# A minibinder against a DUF4240 domain-containing protein

The target is a DUF4240 domain-containing protein.

Target sequence: MQIYYCDEWSDIKKKPWNIFDEPTASLHHQKKQQYTAVLIEDENPKYIVNVTKEWVSVGFYDELTRKYLNYDFEIMSGGKLFLRTAMYWEYDDETDNELNSLIIGFREDGYIAMEKRDFKTGSVEEREAKDTLEKNWDVFPDFGQYLHLCREER

Starting binder: MYTVKVRFKPELDIAIVEIYNEDGNAIAQGAVPREDVSPDASSTEFTITDARFISRQDLKEILA

The predicted pose of the binder on its target:
Amino acid sequence: MQIYYCDEWSDIKKKPWNIFDEPTASLHHQKKQQYTAVLIEDENPKYIVNVTKEWVSVGFYDELTRKYLNYDFEIMSGGKLFLRTAMYWEYDDETDNELNSLIIGFREDGYIAMEKRDFKTGSVEEREAKDTLEKNWDVFPDFGQYLHLCREER
Amino acid sequence: MYTVKVRFKPELDIAIVEIYNEDGNAIAQGAVPREDVSPDASSTEFTITDARFISRQDLKEILA
Repeated sequence: MQIYYCDEWSDIKKKPWNIFDEPTASLHHQKKQQYTAVLIEDENPKYIVNVTKEWVSVGFYDELTRKYLNYDFEIMSGGKLFLRTAMYWEYDDETDNELNSLIIGFREDGYIAMEKRDFKTGSVEEREAKDTLEKNWDVFPDFGQYLHLCREER
Repeated sequence: MYTVKVRFKPELDIAIVEIYNEDGNAIAQGAVPREDVSPDASSTEFTITDARFISRQDLKEILA
């Protein structure tokens, strides 16, 4: 799996902004400055990891380069990450138009809130739950080592 | 030109940001921590003319 780096990725334009060479991206990683890693499979983005001093986001992409799952991790003390928000999308046919979304938010005390939205009807369903959230914790990545964050099952 | 809609989820301490195209279809969403959104934010809906990139960092800056 190939990796290239950039400042930001545009989900709307489906292209990177400000391509970084590896030394530049490594310096951003070391200094806790914003950068993005684009993980390529079969010449298409599969995972896109955004790293900042405050969060790590992981986007999962289909064969049409549409983001169908996103994890937002908050950077915690001791090199730990806590999954704060998960978002899922389904799209209309082969377009970029969303049919529905599922947004799941987590608090460290185990509170879970879920919102499913149907964009065709406008309906919104909301649910709450509680869990230990053991699987929401992860480890801040070493530069170039992102695959442990790229797990759809949590 | 894109429409940005912002919804607050106080129970999760976040704002949900939704991006719509000119046809009124939702095409992107993101979450921004509530602390990154200005307390004076007076609009939950506005337009933007350029979507060269709409990243979480851009949303944070727009909502600050």

All structures and binding outcomes here are predictions, with no measurements behind them.

## Loops, strand 3 and the start of the helix

The first candidate changes binder Glu11 to Arg and Ile54 to Leu, and is predicted to be neutral. Arg11 trades a like-charge approach to target Glu126 for a salt bridge with Glu128, while Leu54 rests on target Ile12 as isoleucine does. The better charge pairing brings no evident gain, so the starting design remains the baseline.

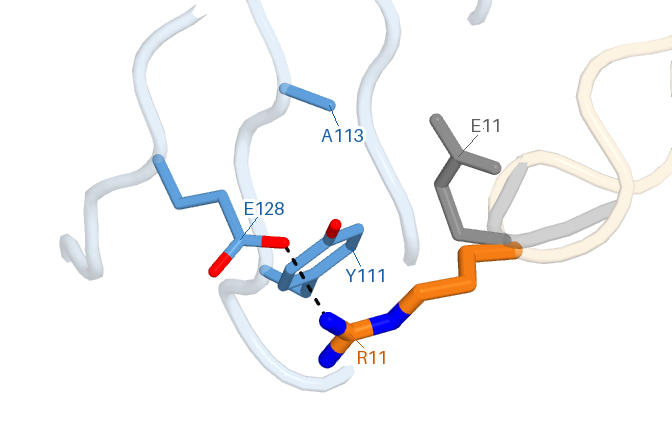
Glu11 to Arg near target Tyr111, Ala113 and Glu128, with the old side chain gray, the new one orange and target residues blue. In every panel, a dashed line is a polar contact in that particular model; the text goes by what most predictions agree on, which may be fewer bonds.

Changing Gln29 to Ser and Gln57 to Val is predicted to be tolerated. Serine gives up packing against target Trp89 and Phe119 but hydrogen-bonds to Trp89 and Glu98, perhaps an even exchange. Binder position 57 only grazes the target either way.

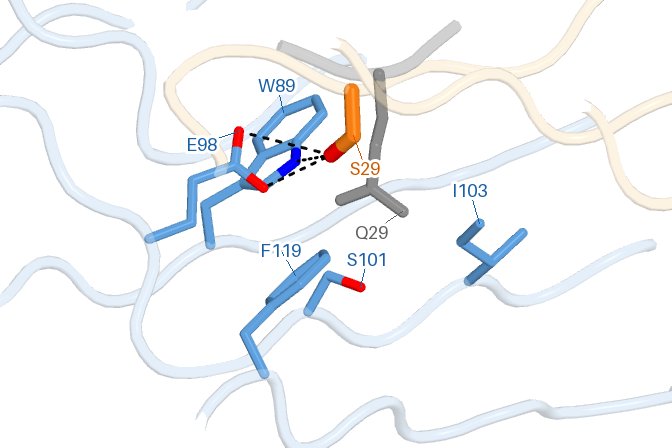
Gln29 to Ser among target Trp89, Glu98 and Phe119.

With Ala51 to Pro and Gln57 to Arg, the predicted effect is neutral. Proline keeps the contact with target Ile12, and Arg57 forms salt bridges with target Asp7 and Glu8. Binder Arg56, however, loses its bridge to target Asp72, which may offset the gain.

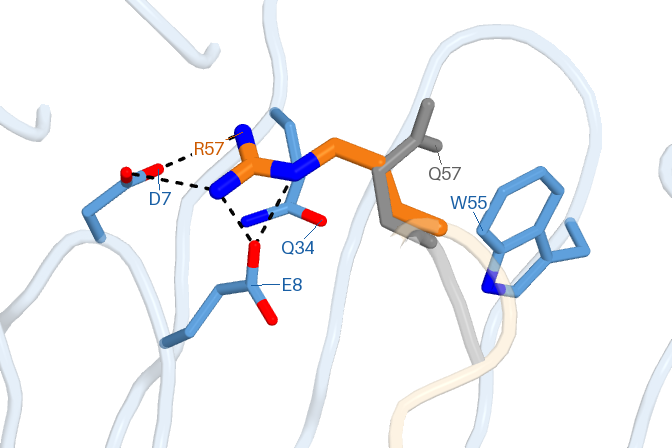
Gln57 to Arg beside target Asp7, Glu8, Gln34 and Trp55.

Phe53 to Asn with Gln57 to Asp is predicted to be tolerated. Aromatic packing on target Glu8, Ser10 and Trp17 gives way to contacts with Trp9 and Ser10, including a hydrogen bond to the Trp9 backbone. Binder Asp57 hardly reaches the target. In this setting, the phenyl ring seems dispensable.

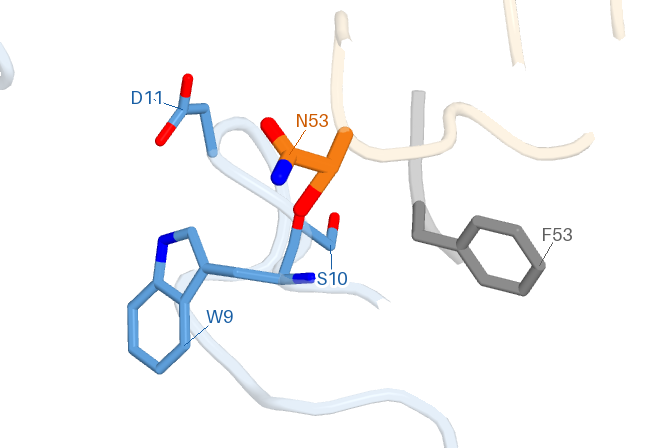
Phe53 to Asn near target Trp9, Ser10 and Asp11, with the old binder overlaid on the new pose.

## Across the target's strands

Lys9 to Tyr with Ala26 to Lys is predicted to be severely damaging. In the baseline, binder Lys9 bridges to target Glu115 and Glu126, while Ala26 pairs backbones with target Glu98 and sits against Phe119. The candidate cannot be placed reliably, so lost charge pairing and crowding are only plausible explanations.

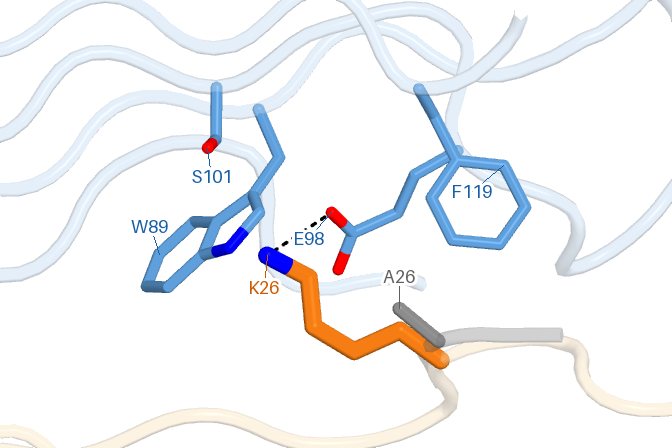
Ala26 to Lys with target Trp89, Glu98, Ser101 and Phe119.

For Ile16 to Arg with Ile54 to Val, the predicted effect is strongly negative. Arg16 still touches target Ile103 and adds bonds to Ser101 and Glu115, while Val54 stays on target Ile12. Binder Glu11 and Leu12, though, both leave target Tyr111. Accommodating a long, charged side chain at a hydrophobic contact may cost more than its new bonds repay.

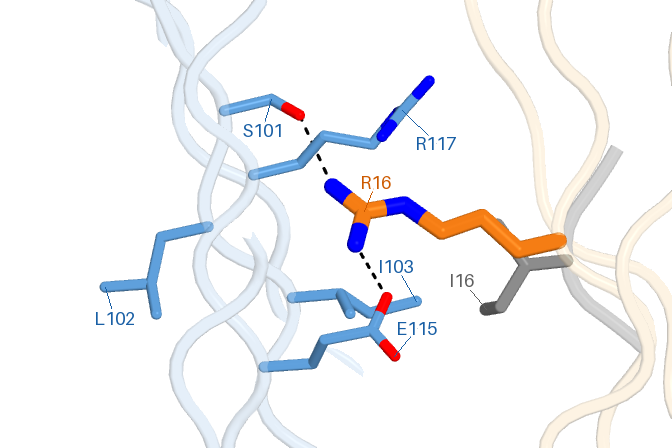
Ile16 to Arg among target Ser101, Ile103, Glu115 and Arg117.

## The loop before the binder's helix

Gly30 to Lys with Ser55 to Arg is predicted to be neutral. Both new side chains form salt bridges with target Glu8, replacing the hydrogen bond from binder Ser55. Lost contacts with target Arg107, Trp17 and Asp72 may cancel the benefit.

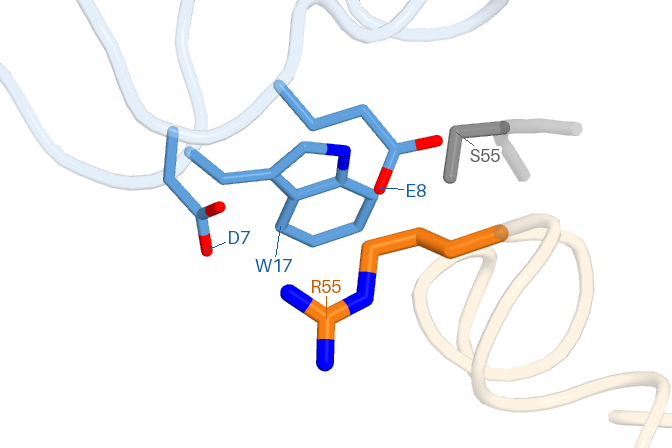
Ser55 to Arg near target Asp7, Glu8 and Trp17.

Ala51 to Ser with Ser55 to Met is predicted to be beneficial. Curiously, both positions surrender contacts, with target Ile12 and Glu8 respectively, and the new residues merely brush the surface. The binder repositions: its Ile19 replaces Ile27 on target Ile12, its Asn21 hydrogen-bonds to target Asn97, and its Phe53 meets target Gln34. The gain may come from this new seating, though neither change can be credited alone. Both carry forward into the new baseline.

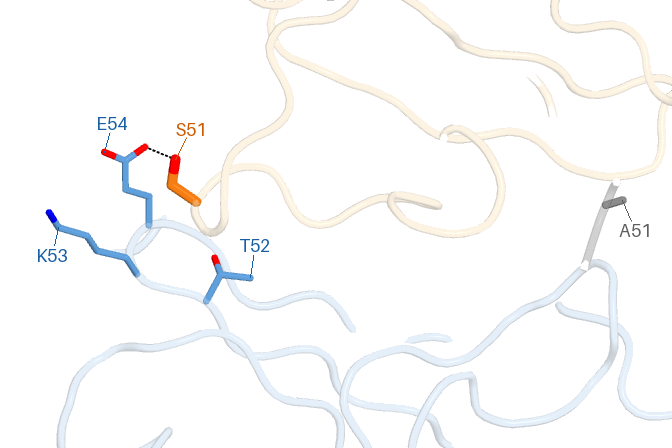
Ala51 to Ser near target Thr52, Lys53 and Glu54, with the old binder overlaid on the new pose.

Ile14 to Met with Phe53 to Trp is computed to be unfavorable. Methionine makes fuller contact with target Thr85, but tryptophan loses phenylalanine's packing on target Gln34 and Thr52 and finds no stable partner. The binder moves, undoing the contacts of its Ile19 and Asn21, perhaps because the larger ring fits poorly.

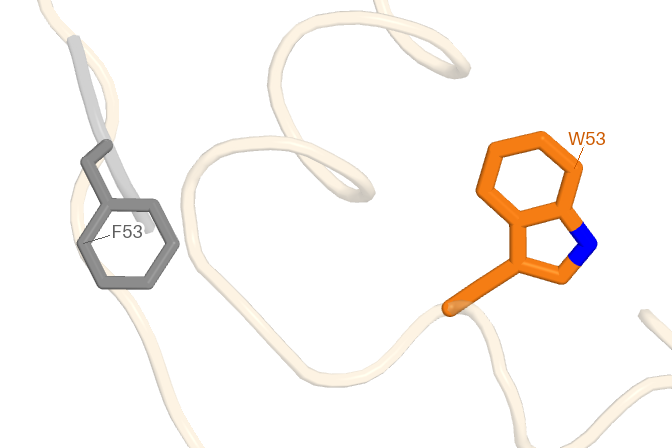
Phe53 to Trp, with the old binder overlaid on the new pose and no target residue close enough to draw.

## The binder's second and third strands

Changing Ile16 to Ala and Tyr20 to Asn is predicted to be highly deleterious. Alanine scarcely reaches target Ile103, and Asn20 loses tyrosine's faint contact with target Arg117 and Phe119. The pose shifts, and the missing hydrophobic packing is a likely contributor.

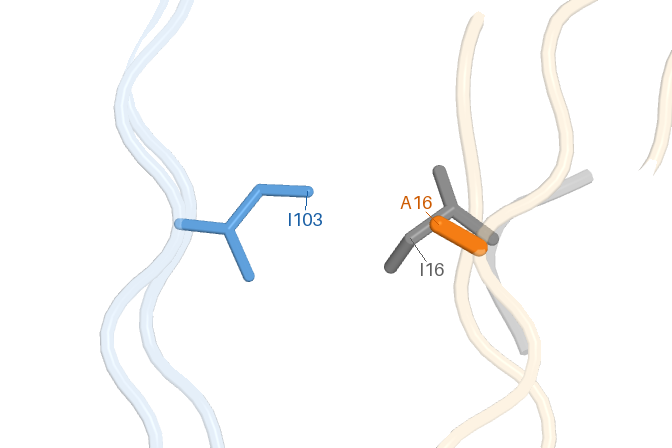
Ile16 to Ala opposite target Ile103.

Ile16 to His with Tyr20 to Asp is computed to be very unfavorable. Histidine still lies against target Ile103, but Asp20 makes no lasting contact, and the shifted binder loses salt bridges to target Glu115, Glu126 and Arg117. Together with arginine and alanine, this suggests that position 16 prefers a sizeable aliphatic side chain, although it never changes alone.

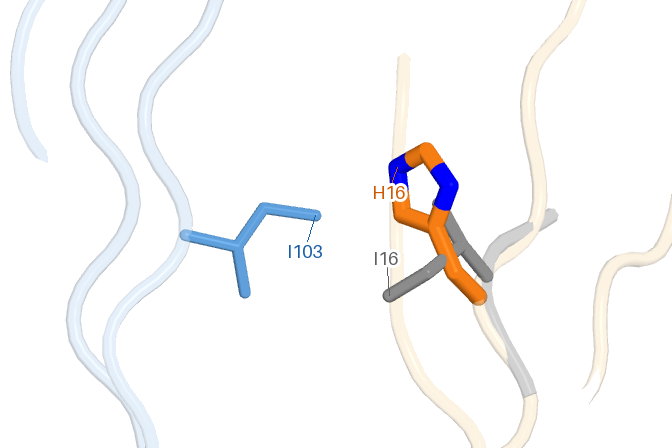
Ile16 to His opposite target Ile103.

The candidate with Ile27 to Leu and Ala31 to Met is predicted to be strongly damaging. Glancing contacts become real packing, Leu27 on target Asp96 and Met31 on target Thr85 and Met87. Yet hydrogen bonds to target Asn97 and Trp89 disappear, as does packing on Gln34. The added bulk may lever other parts of the binder away.

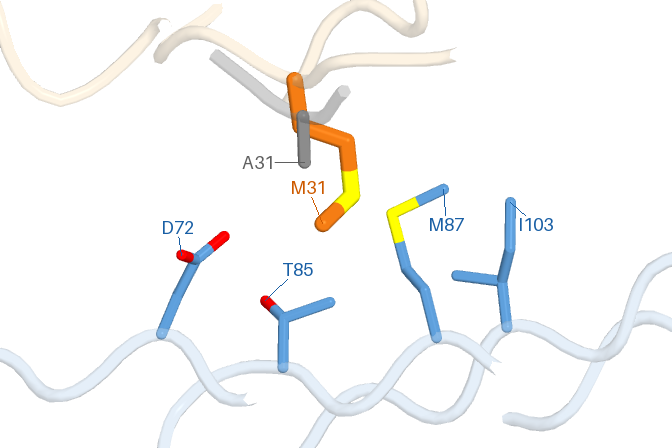
Ala31 to Met among target Asp72, Thr85, Met87 and Ile103.

For Glu11 to Tyr with Ala26 to Arg, the predicted effect is sharply negative. Tyr11 picks up target Arg107 and Tyr111. Arg26 gains a salt bridge to target Glu98 but loses alanine's backbone pairing with it, and approaches the like-charged target Arg117. As with lysine, a long cation may be ill suited to this close backbone contact.

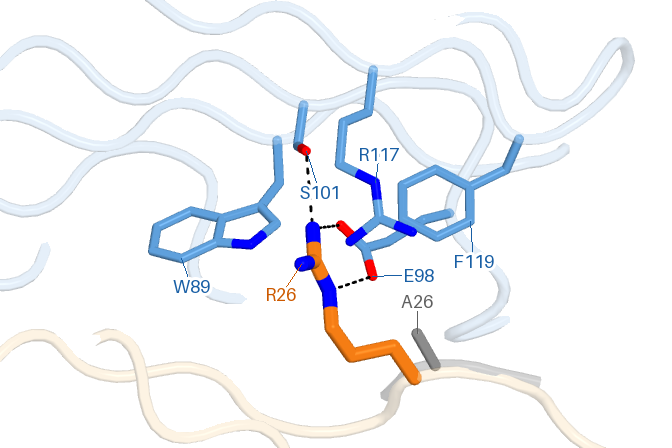
Ala26 to Arg among target Glu98, Ser101, Arg117 and Phe119.

## The helix and strand 3 against the target's loops

Asp58 to Leu with Glu61 to Asp is predicted to be deleterious. Binder Asp58 hydrogen-bonds to target Ser10 and Trp17, which a leucine side chain cannot do. Asp61 takes over those bonds, but glutamate's salt bridge to target Lys13 is gone, apparently leaving one polar anchor to do the work of both.

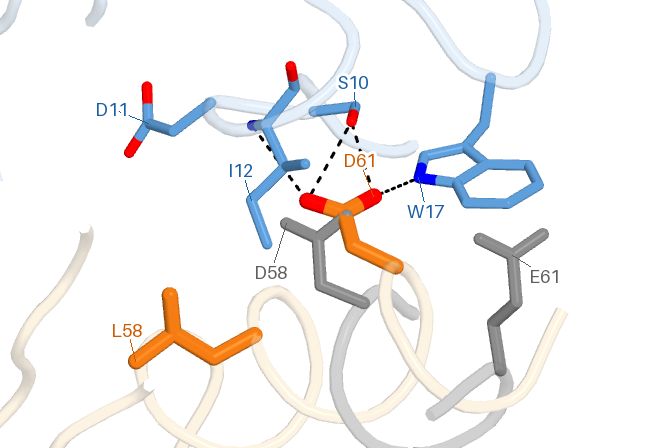
Asp58 to Leu and Glu61 to Asp near target Ser10, Ile12 and Trp17, with the old binder overlaid on the new pose.

Ala31 to Leu with Arg56 to Glu is computed to be unfavorable. Leucine, like methionine, reaches target Thr85 and Met87, and again binder Phe53 leaves target Gln34. Position 56 loses its backbone hydrogen bond to target Glu8 and places a negative charge beside it. Bulk, repulsion or both could be responsible.

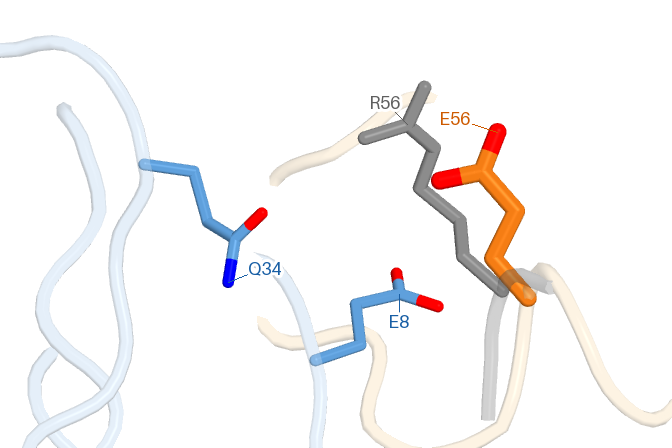
Arg56 to Glu beside target Glu8 and Gln34.

Ala28 to Val with Gln57 to Arg is predicted to be advantageous. Valine keeps the backbone hydrogen bond to target Glu98 and adds packing on target Asp11. Arg57 turns a hydrogen bond to target Asp7 into a salt bridge, while keeping its backbone bond to Glu8 and packing on Trp17. A cation suits this acidic loop, but the earlier Arg57 candidate is neutral, so the gain may depend on valine or on the altered pose. Both changes enter the baseline.

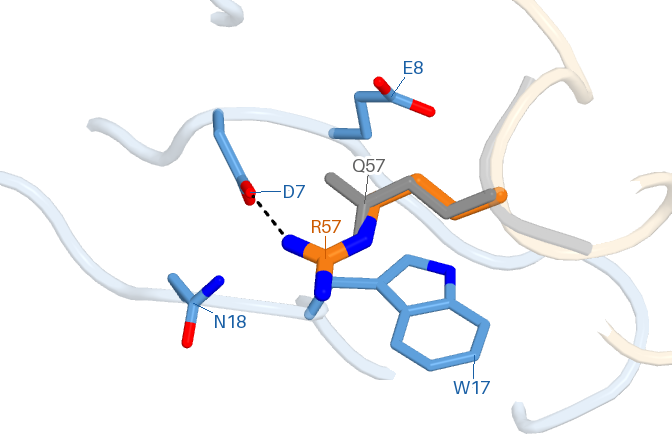
Gln57 to Arg among target Asp7, Glu8, Trp17 and Asn18.

With Gln29 to Glu and Asp58 to Glu, the predicted effect is negative. Glu58 preserves the contacts with target Ser10 and Ile12 and adds a bond to the Ile12 backbone. Glu29 still hydrogen-bonds to target Trp89, but leaves Phe119 and brings a carboxylate near target Glu98, making it the likelier liability.

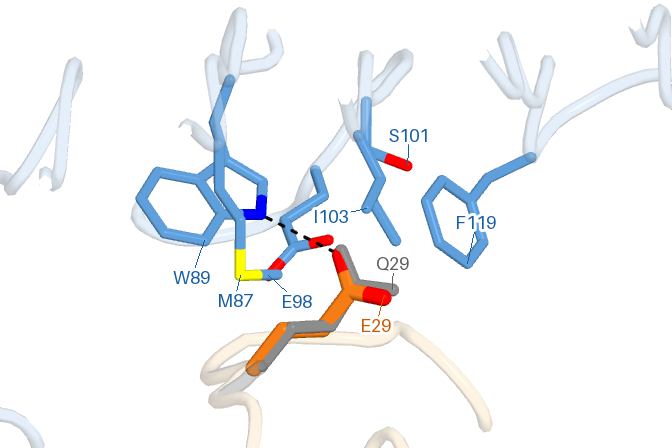
Gln29 to Glu among target Trp89, Glu98 and Phe119.

Gln29 to Glu with Met55 to Ile is predicted to be damaging. Neither side chain at binder position 55 holds a target contact, while Glu29 again faces target Glu98. The binder shifts, losing hydrogen bonds to target Asn97 and Glu8. The shared change points to repulsion at position 29, without proving it.

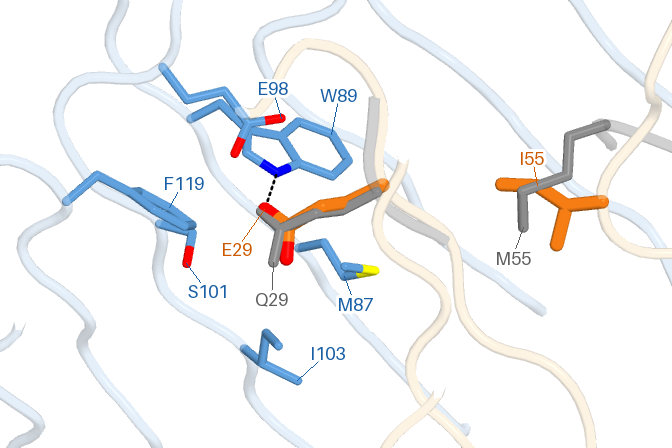
Gln29 to Glu and Met55 to Ile, shown with target Met87, Trp89, Glu98 and Phe119.

## The whole interface

The best design carries Ala28 to Val, Ala51 to Ser, Ser55 to Met and Gln57 to Arg. Together these are predicted to be strongly beneficial relative to the start, and the interface is modelled with confidence.

Final binder: MYTVKVRFKPELDIAIVEIYNEDGNAIVQGAVPREDVSPDASSTEFTITDSRFIMRRDLKEILA

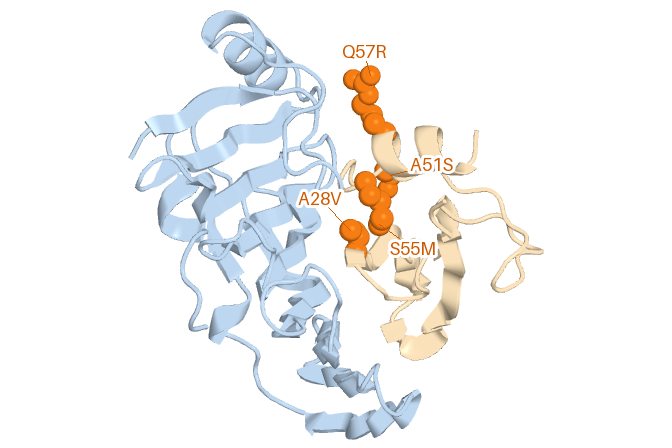
The final complex, with the target pale blue, the binder pale orange and side chains that differ from the start as orange spheres.

Over the target's strands, the predictions favor aliphatic packing flanked by complementary charges. Binder Ile16 rests on target Ile103, and Leu12 on target Gly105, Tyr111 and Ala113. Binder Arg7 and Lys9 pair with target Glu115, Lys9 also with Glu126, and binder Glu18 with target Arg117.

Around target Glu98, they favor backbone hydrogen bonds from a small residue at binder position 26 and a compact hydrophobic one at 28, with an uncharged polar residue at 29 bonding to target Trp89.

Along the helix, they favor cations at binder positions 56 and 57 facing target Asp7 and Glu8, and carboxylates at 58 and 61 for target Ser10 and Lys13. The binder's Ser51 and Met55 appear to help indirectly, through the pose.

Although the evidence comes from paired changes, the predictions argue against tiny or polar residues at binder position 16, long cations at 26, added bulk at 31 or 53, and acids at 29 or 56. They give little reward to a new salt bridge or packing contact that displaces existing ones.